Designing a minibinder against XisI

The target is the XisI protein from Bacteroidota.

Target sequence: MAKALKYEKAIINFLNEYSQIKPYGFKNVNNQVIIDKKNQHYQLIRVGWHERKHVHYAVFHFDIIDGKIWIQQNRTDRPVVDELVELGIPEKDIVVACFTPVEMPEQAAA

Starting binder: MSIEEKRRLLELAKRNQSLGRERIELIIKFAAANKDVPEIHQEAVEYLEELIEEGLLSPEIQEKVRALNQ

A model of the two together, with the target as the first chain:
Amino acid sequence: MAKALKYEKAIINFLNEYSQIKPYGFKNVNNQVIIDKKNQHYQLIRVGWHERKHVHYAVFHFDIIDGKIWIQQNRTDRPVVDELVELGIPEKDIVVACFTPVEMPEQAAA
Amino acid sequence: MSIEEKRRLLELAKRNQSLGRERIELIIKFAAANKDVPEIHQEAVEYLEELIEEGLLSPEIQEKVRALNQ
């Protein structure tokens, strides 16, 4: 419980910080930080219009599940795992929810 | 590896959107390794350039993407 509250604070602070970064030239697209503390879902989405196209997608999506931070979505090049570890969160408590492309030669060469 | 298999790998990397920097760097390396396969190289570079236009990539990564066209 106390650990989950610490992780929640770190996630919310990260999302609020990133939401201040607006892409140049996308004046009709806004960052929206969406926080569901009860169910421990945390998102930053982009919503708006760019060049006559409706924009609606998640930039970040984090969940806290059984005391661990799950990274469900990261469209950016931010090294979120490293950043969370630098804040004192053990790597064992961070899960990247992804399908590793195991067919790529670099992964097969381990 | 056939062009079809390479396109499948690129599509998997594009969809694996929880990885962050690792995904982006993997796509950059894949584009560089396939400079001699224009269909694959161009598709990978165009995807990365779309992310730059959306403001999702750092200046450091933007420079790496620009280098792919040289």

All structures here are computed rather than measured, so read every effect on binding as a prediction.

Q: In the starting binder, L9 in helix 1 grazes the target's E103 and M104, and I61 in helix 4 rests against target D77. Is predicted binding stronger or weaker for the L9M/I61V variant?

A: Weaker, and the variant has no reliable placement on the target, so contacts cannot tell us which substitution is responsible. The starting binder remains the template, our best design so far.

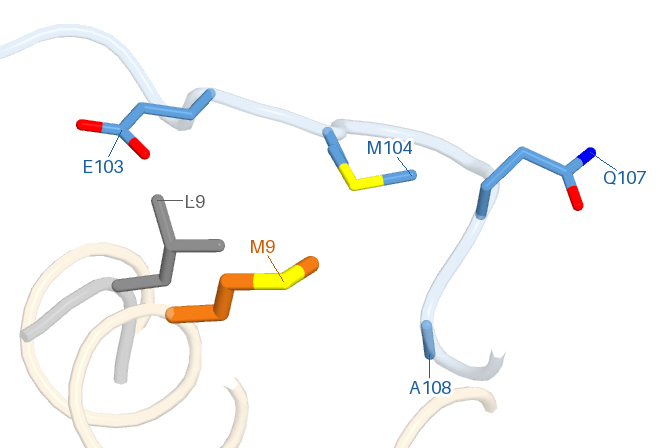
L9M near target E103 and M104, with the old side chain gray, the new one orange and target residues blue. In every panel, a dashed line is a polar contact in that particular model; only those that persist from model to model count as bonds in the text.

Q: Take the same two residues, L9 beside target E103 and M104, and I61 against target D77. Would L9W/I61T be preferred over the template?

A: Yes, it is predicted to bind better. W9 lies against target P105, and T61 hydrogen-bonds to target D77. Aromatic rings pair well with proline, and a hydroxyl suits a carboxylate, so either substitution could be helping. Both enter the template.

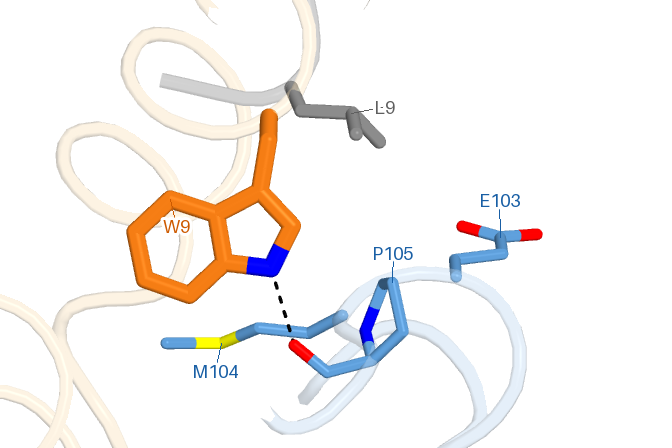
L9W with target E103, M104 and P105.

Q: The binder's loop residue L19 touches target C98, while R21 in helix 2 lies against target D77 and P79. Does L19N/R21E make the binder less sticky?

A: Yes, less sticky in the prediction. N19 only skims target residues R78 to V81, E21 keeps just the P79 contact, and binder S18 loses its hydrogen bond to target A97. Removing a hydrophobic contact and placing an acid near D77 may both cost something.

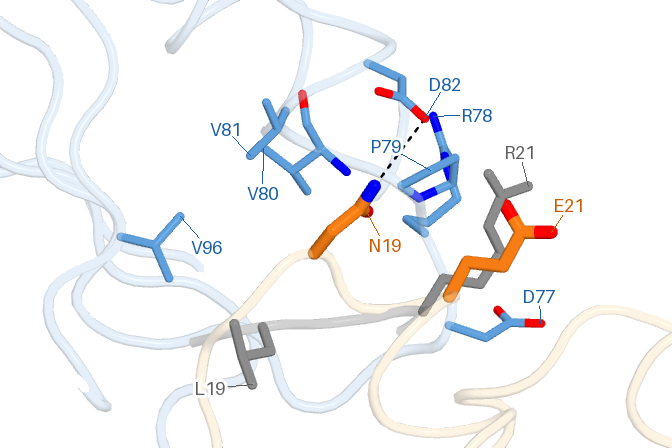
L19N/R21E with target residues D77 to D82 and V96.

Q: In that same binder loop, S18 touches target A97 and hydrogen-bonds to its backbone. Which word fits the modelled binding of S18H, stronger or weaker?

A: Weaker. H18 bonds to the backbone of target C98 and touches C98 and F99, but binder N16 and L19 lose their contacts with C98, and binder Q17 its bond to target Q73. The larger ring seems to make room at its neighbours' expense.

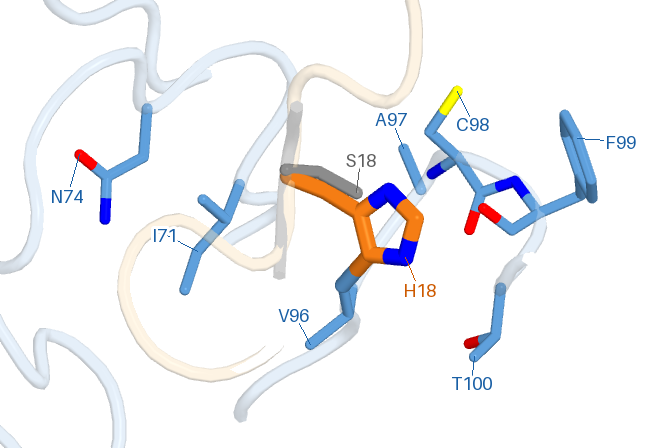
S18H with target N74, A97, C98 and F99.

Q: L57, in the loop between the binder's helices 3 and 4, leans on target D77. Would L57E engage the target better than the template?

A: No, the template is predicted to bind far better. No dependable pose emerges for the variant. Repulsion between the new carboxylate and D77 is plausible, though losing leucine's packing may matter as much.

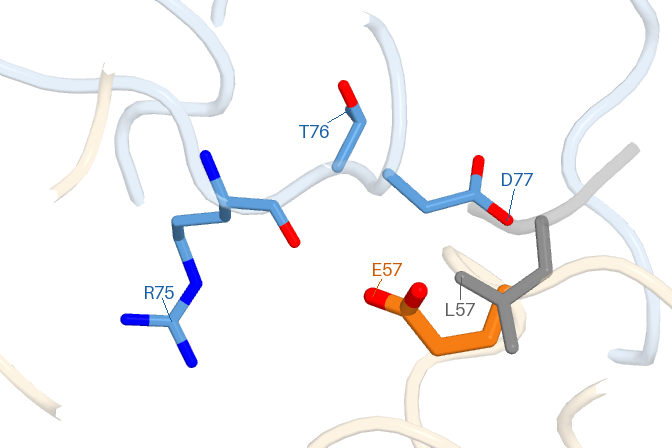
L57E with target R75, T76 and D77.

Q: Binder S18 bonds to the backbone of target A97, and binder R21 contacts target D77 and P79. Can you tell whether S18E/R21L is less sticky?

A: Yes, it is predicted to be far less sticky, and its position on the target is uncertain. Glutamate may be too large or too charged for the site, and leucine removes a positive charge near D77, but we cannot separate these effects.

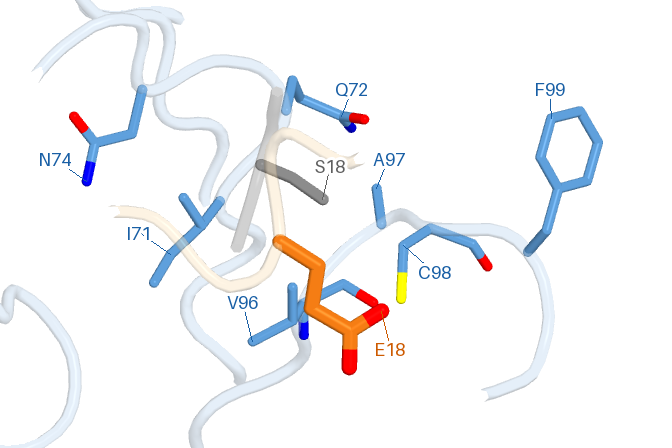
S18E, laid onto the template's pose, with target I71, N74, V96 and A97.

Q: A13, in the binder's helix 1, makes no steady target contact in the template. Should we expect stronger or weaker binding from A13E?

A: Weaker, by the prediction. E13 has no steady contact either, yet the binder shifts. Its S18 gains bonds to target Q73 and C98, while W9 leaves target P105 and Q17 loses its bond to Q73. The effect looks indirect, and the contacts do not show what causes the shift.

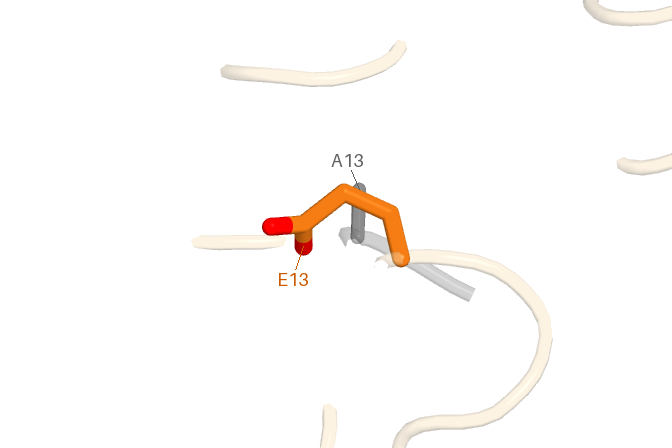
A13E, with the old binder laid onto the new pose and no target residue close enough to draw.

Q: Return to binder L57, resting on target D77. Would L57K, which offers that aspartate a positive charge, be preferred over the template?

A: No, the template's computed binding is far better, and the variant cannot be placed with confidence. Since both charges fare badly here, the loss of leucine's shape and nonpolar surface is a likelier explanation than repulsion alone.

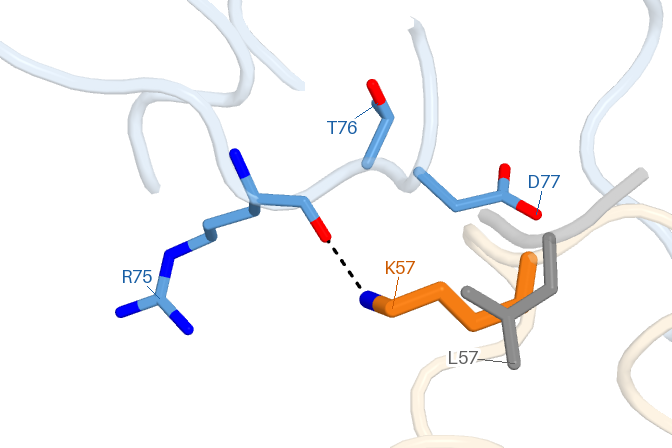
L57K with target R75, T76 and D77.

Q: The binder's loop residue G55 lightly brushes target Y18, I21, Y24 and R46. Does the binder lose stickiness with G55V?

A: Yes, the predicted loss is large, and no trustworthy pose remains. A branched side chain may crowd this spot, or valine may resist a backbone turn that glycine makes easily.

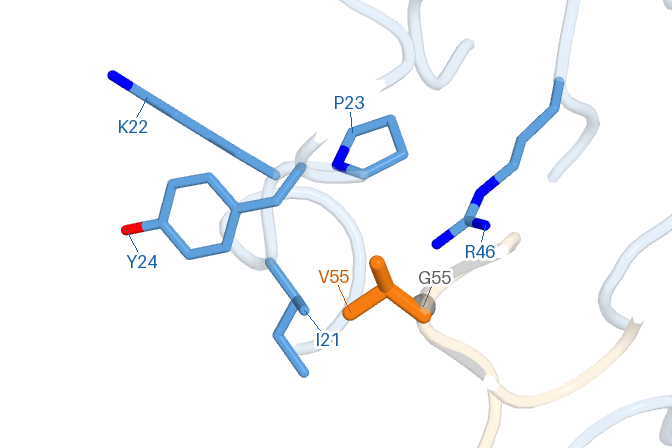
G55V with target I21, K22, P23, Y24 and R46.

Q: L51 in the binder's helix 3 just reaches target R75. Loop residue L56 sits on target V59 and T76 and shares a backbone hydrogen bond with D77. Is L51Q/L56F stronger or weaker in the prediction?

A: Weaker. Q51 still only grazes R75, while F56 keeps leucine's contacts and adds target R46, Y57 and R75. Binder E54 moves its salt bridge from target R75 to R46. The bulkier ring may disturb that arrangement, though L51Q could also contribute. Touching more of the target need not improve a design.

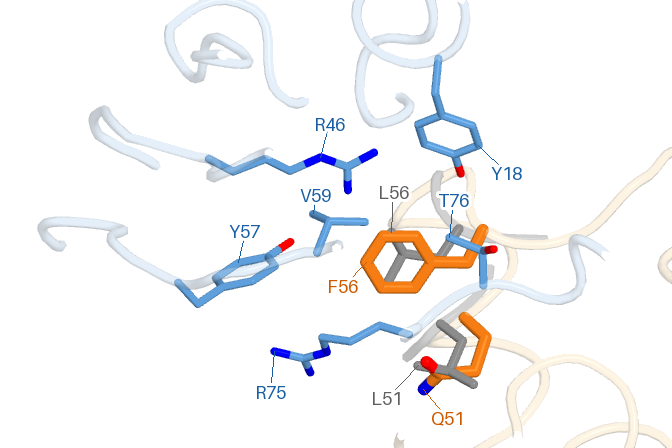
L51Q/L56F with target R46, Y57, V59, R75 and T76.

Q: In the binder's helix 2, G20 skims target N74 and T76 to R78, and R21 rests on D77 and P79. Would G20L/R21L be favoured over the template?

A: No, the template is expected to bind far better, and the variant finds no convincing pose. Leucine may not fit where glycine sits. R21L also appears in the poorly faring S18E/R21L, which makes it a suspect, but neither variant isolates it.

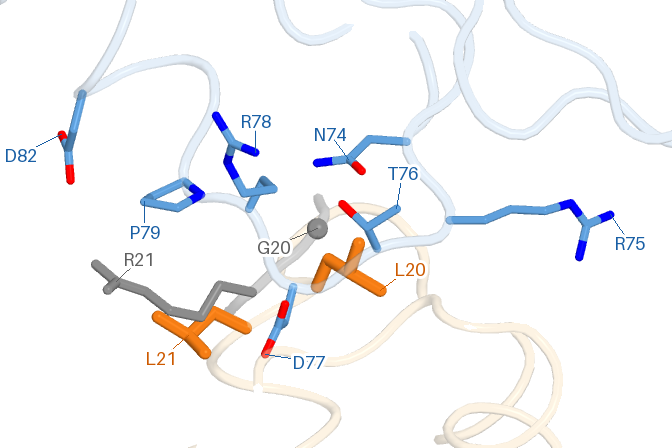
G20L/R21L with target residues N74 to P79 and D82.

Q: The binder's loop residue Q17 touches target Q73, hydrogen-bonds to Q73 and R75, and pairs its backbone with that of N74. Does Q17P leave the binder less sticky?

A: No, it is predicted to become stickier. P17 keeps the backbone bond to N74 and settles against target F99, although binder S18 loses its bond to target A97 and R21 its packing on target D77. Proline may steady the loop while giving F99 a nonpolar partner. Q17P joins the template.

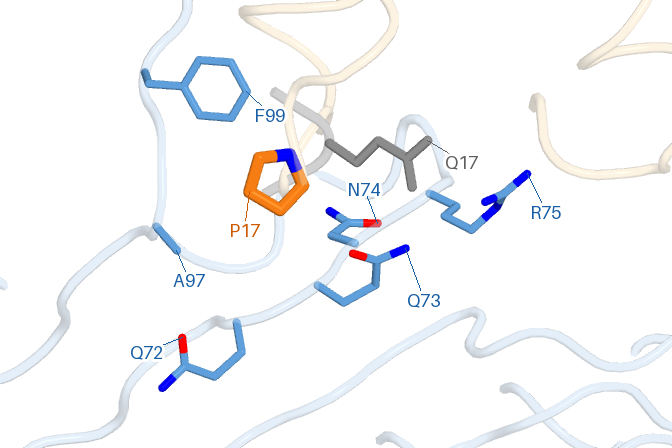
Q17P with target Q73, N74, R75 and F99.

Q: Binder S18 now makes only glancing contact with target I71, N74, V96 and A97. Choose a word for the predicted binding of S18G: stronger or weaker?

A: Stronger. G18 forms a backbone-to-backbone hydrogen bond with target A97. Binder R21 regains target D77, R23 bonds to the backbone of target R75, and L56 reaches target R46. Glycine probably lets the two backbones approach closely, which fits the poorer results with histidine and glutamate here. S18G is carried forward.

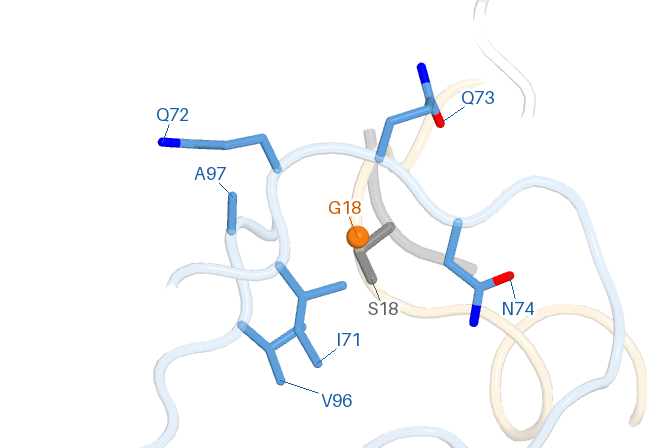
S18G with target I71, N74, V96 and A97.

Q: L26 in the binder's helix 2 has no steady target contact, whereas L56 nestles against target R46, V59 and T76. Would L26I/L56G be preferred over the template?

A: No, the template binds far better in the prediction. I26 scarcely reaches target M104, and G56 retains only the backbone bond to target D77. Contacts elsewhere are both gained and lost. Emptying the space that L56 fills is the likeliest cause, although the substitutions come together.

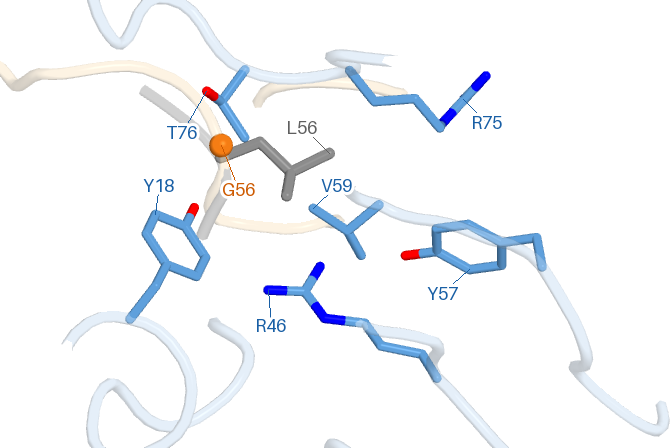
L56G with target R46, Y57, V59, R75 and T76.

Q: R15, in the binder's helix 1, is in faint contact with target F99. Does R15K make the binder less sticky?

A: No, it is predicted to be about equally sticky. K15 lies against F99, while binder P17 loses contact with target C98. The charge is conserved and the changes may simply cancel, so the template keeps R15.

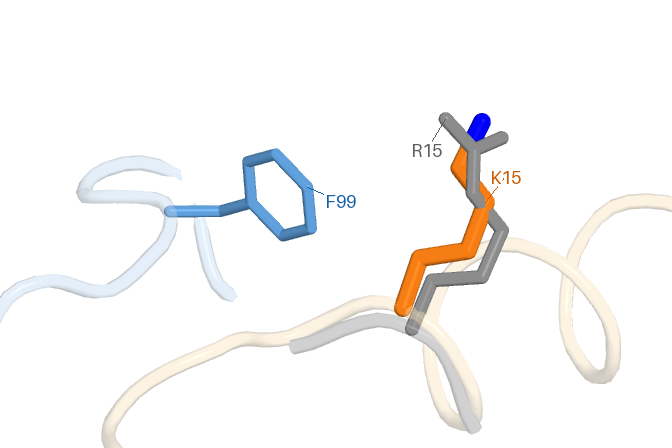
R15K with target F99.

Q: The binder's loop residue N16 touches target C98 and F99 and bonds to the F99 backbone. G55 brushes target Y18, I21, Y24 and R46. Is the modelled binding of N16Q/G55S stronger or weaker?

A: Stronger. Q16 keeps both interactions with F99, and S55 hydrogen-bonds to the backbone of target K22 and Y24. Binder M1, W9 and L19 gain interactions with target P105, E103 and V96, respectively. Unlike valine, serine may be small and polar enough to suit this backbone-lined spot, but the credit belongs to the pair. Both enter the template.

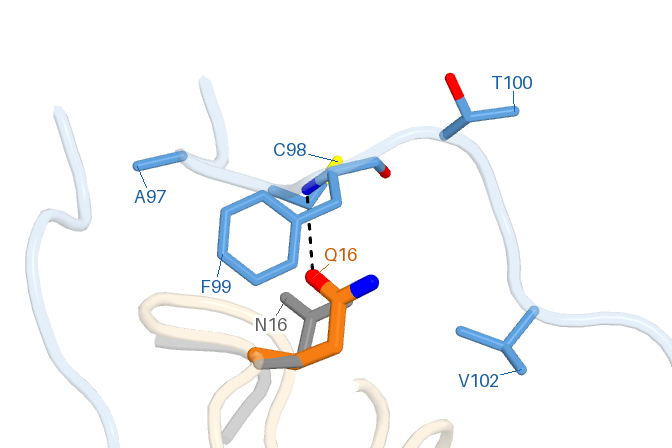
N16Q with target C98, F99, T100 and V102.

Q: Neither N34 in the binder's helix 2 nor E43 in helix 3 touches the target steadily. Would N34Q/E43A be preferred over the template?

A: No, neither design is predicted to bind appreciably better. Q34 bonds to the backbone of target A108, and A43 makes no steady contact. A bond so near the target's possibly mobile chain end may be worth little. The template is unchanged.

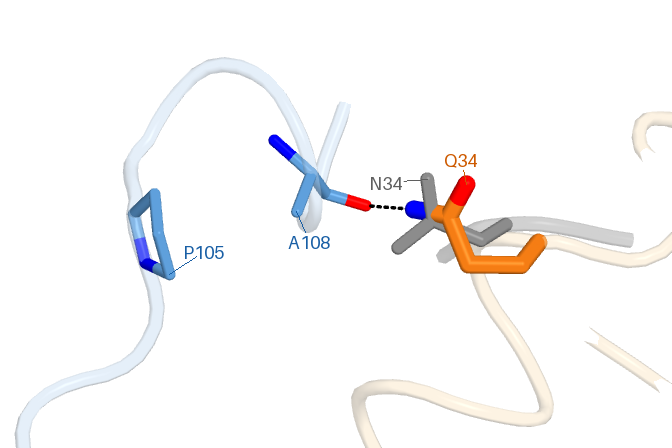
N34Q with target P105 and A108.

Q: E53, in the binder's helix 3, rests on target G25 and F26 and shares a backbone bond with G25. Does reversing its charge with E53K reduce stickiness?

A: No, computed stickiness is about equal. K53 only grazes target Y24 and F26. Binder R23 gains a bond to the backbone of target N74, while W9 loses its bond to target E103 and K29 its contact with target M104. The contacts do not readily explain the tie. E53 stays.

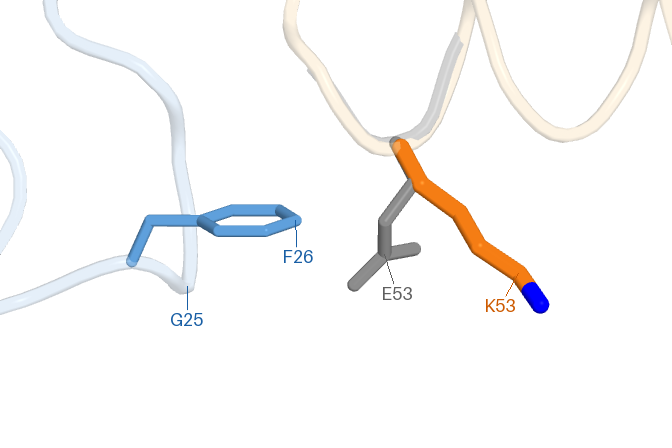
E53K with target G25 and F26.

Q: Binder A13 still lacks a steady target contact, and L57 still leans on target D77. Is predicted binding stronger or weaker for A13S/L57Y?

A: Far weaker. S13 makes no steady contact, while Y57 touches target T76 and D77 and bonds to the R75 backbone. Despite some gains nearby, binder Q16 and P17 lose their bonds to the backbone of target F99 and N74. Tyrosine may push the binder out of register, consistent with a need for leucine's shape here, though A13S cannot be excluded.

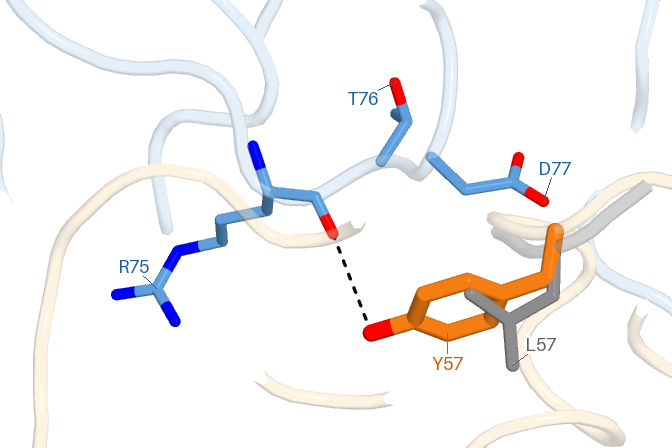
L57Y with target R75, T76 and D77.

The best design overall is the template carrying L9W/N16Q/Q17P/S18G/G55S/I61T. It is predicted to bind far better than the starting binder, and its interface is modelled with confidence.

Final binder: MSIEEKRRWLELAKRQPGLGRERIELIIKFAAANKDVPEIHQEAVEYLEELIEESLLSPETQEKVRALNQ

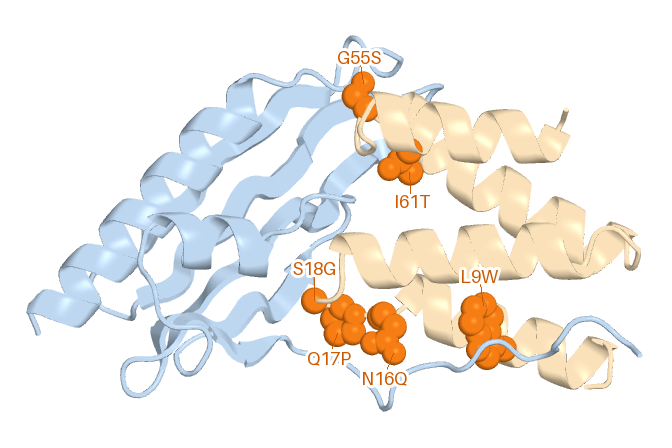
The final complex, with the target pale blue, the binder pale orange and the side chains that differ from the start as orange spheres.

What, then, does XisI want from a binder? The predictions favour two closely fitting binder loops. In one, P17 and G18 bond to the backbone of target N74 and A97, flanked by Q16 on target F99 and a hydrophobic L19 on target V96 and C98. That proline and glycine are the only improvements shown individually. In the other, a small polar S55 meets the backbone of target K22 and Y24, L56 fills the space by target R46, V59 and T76, and L57 covers target D77.

Around these loops, the favoured design offers the hydroxyls of S58 and T61 to target D77, the acid E54 to target R75, and the aromatic W9 to target P105, while keeping R21 beside target P79. The support for W9, T61, Q16 and S55 comes from paired substitutions.

The predictions argue against larger side chains at binder position 18, valine at 55, either charge at 57 and glutamate at 13. With less certainty, because the substitutions come in pairs, they also discourage replacing L19, G20, R21 or L56, or putting tyrosine at 57. Overall, they favour a snug fit that preserves the hydrogen bonds to the target's backbone over extra bulk in the loops.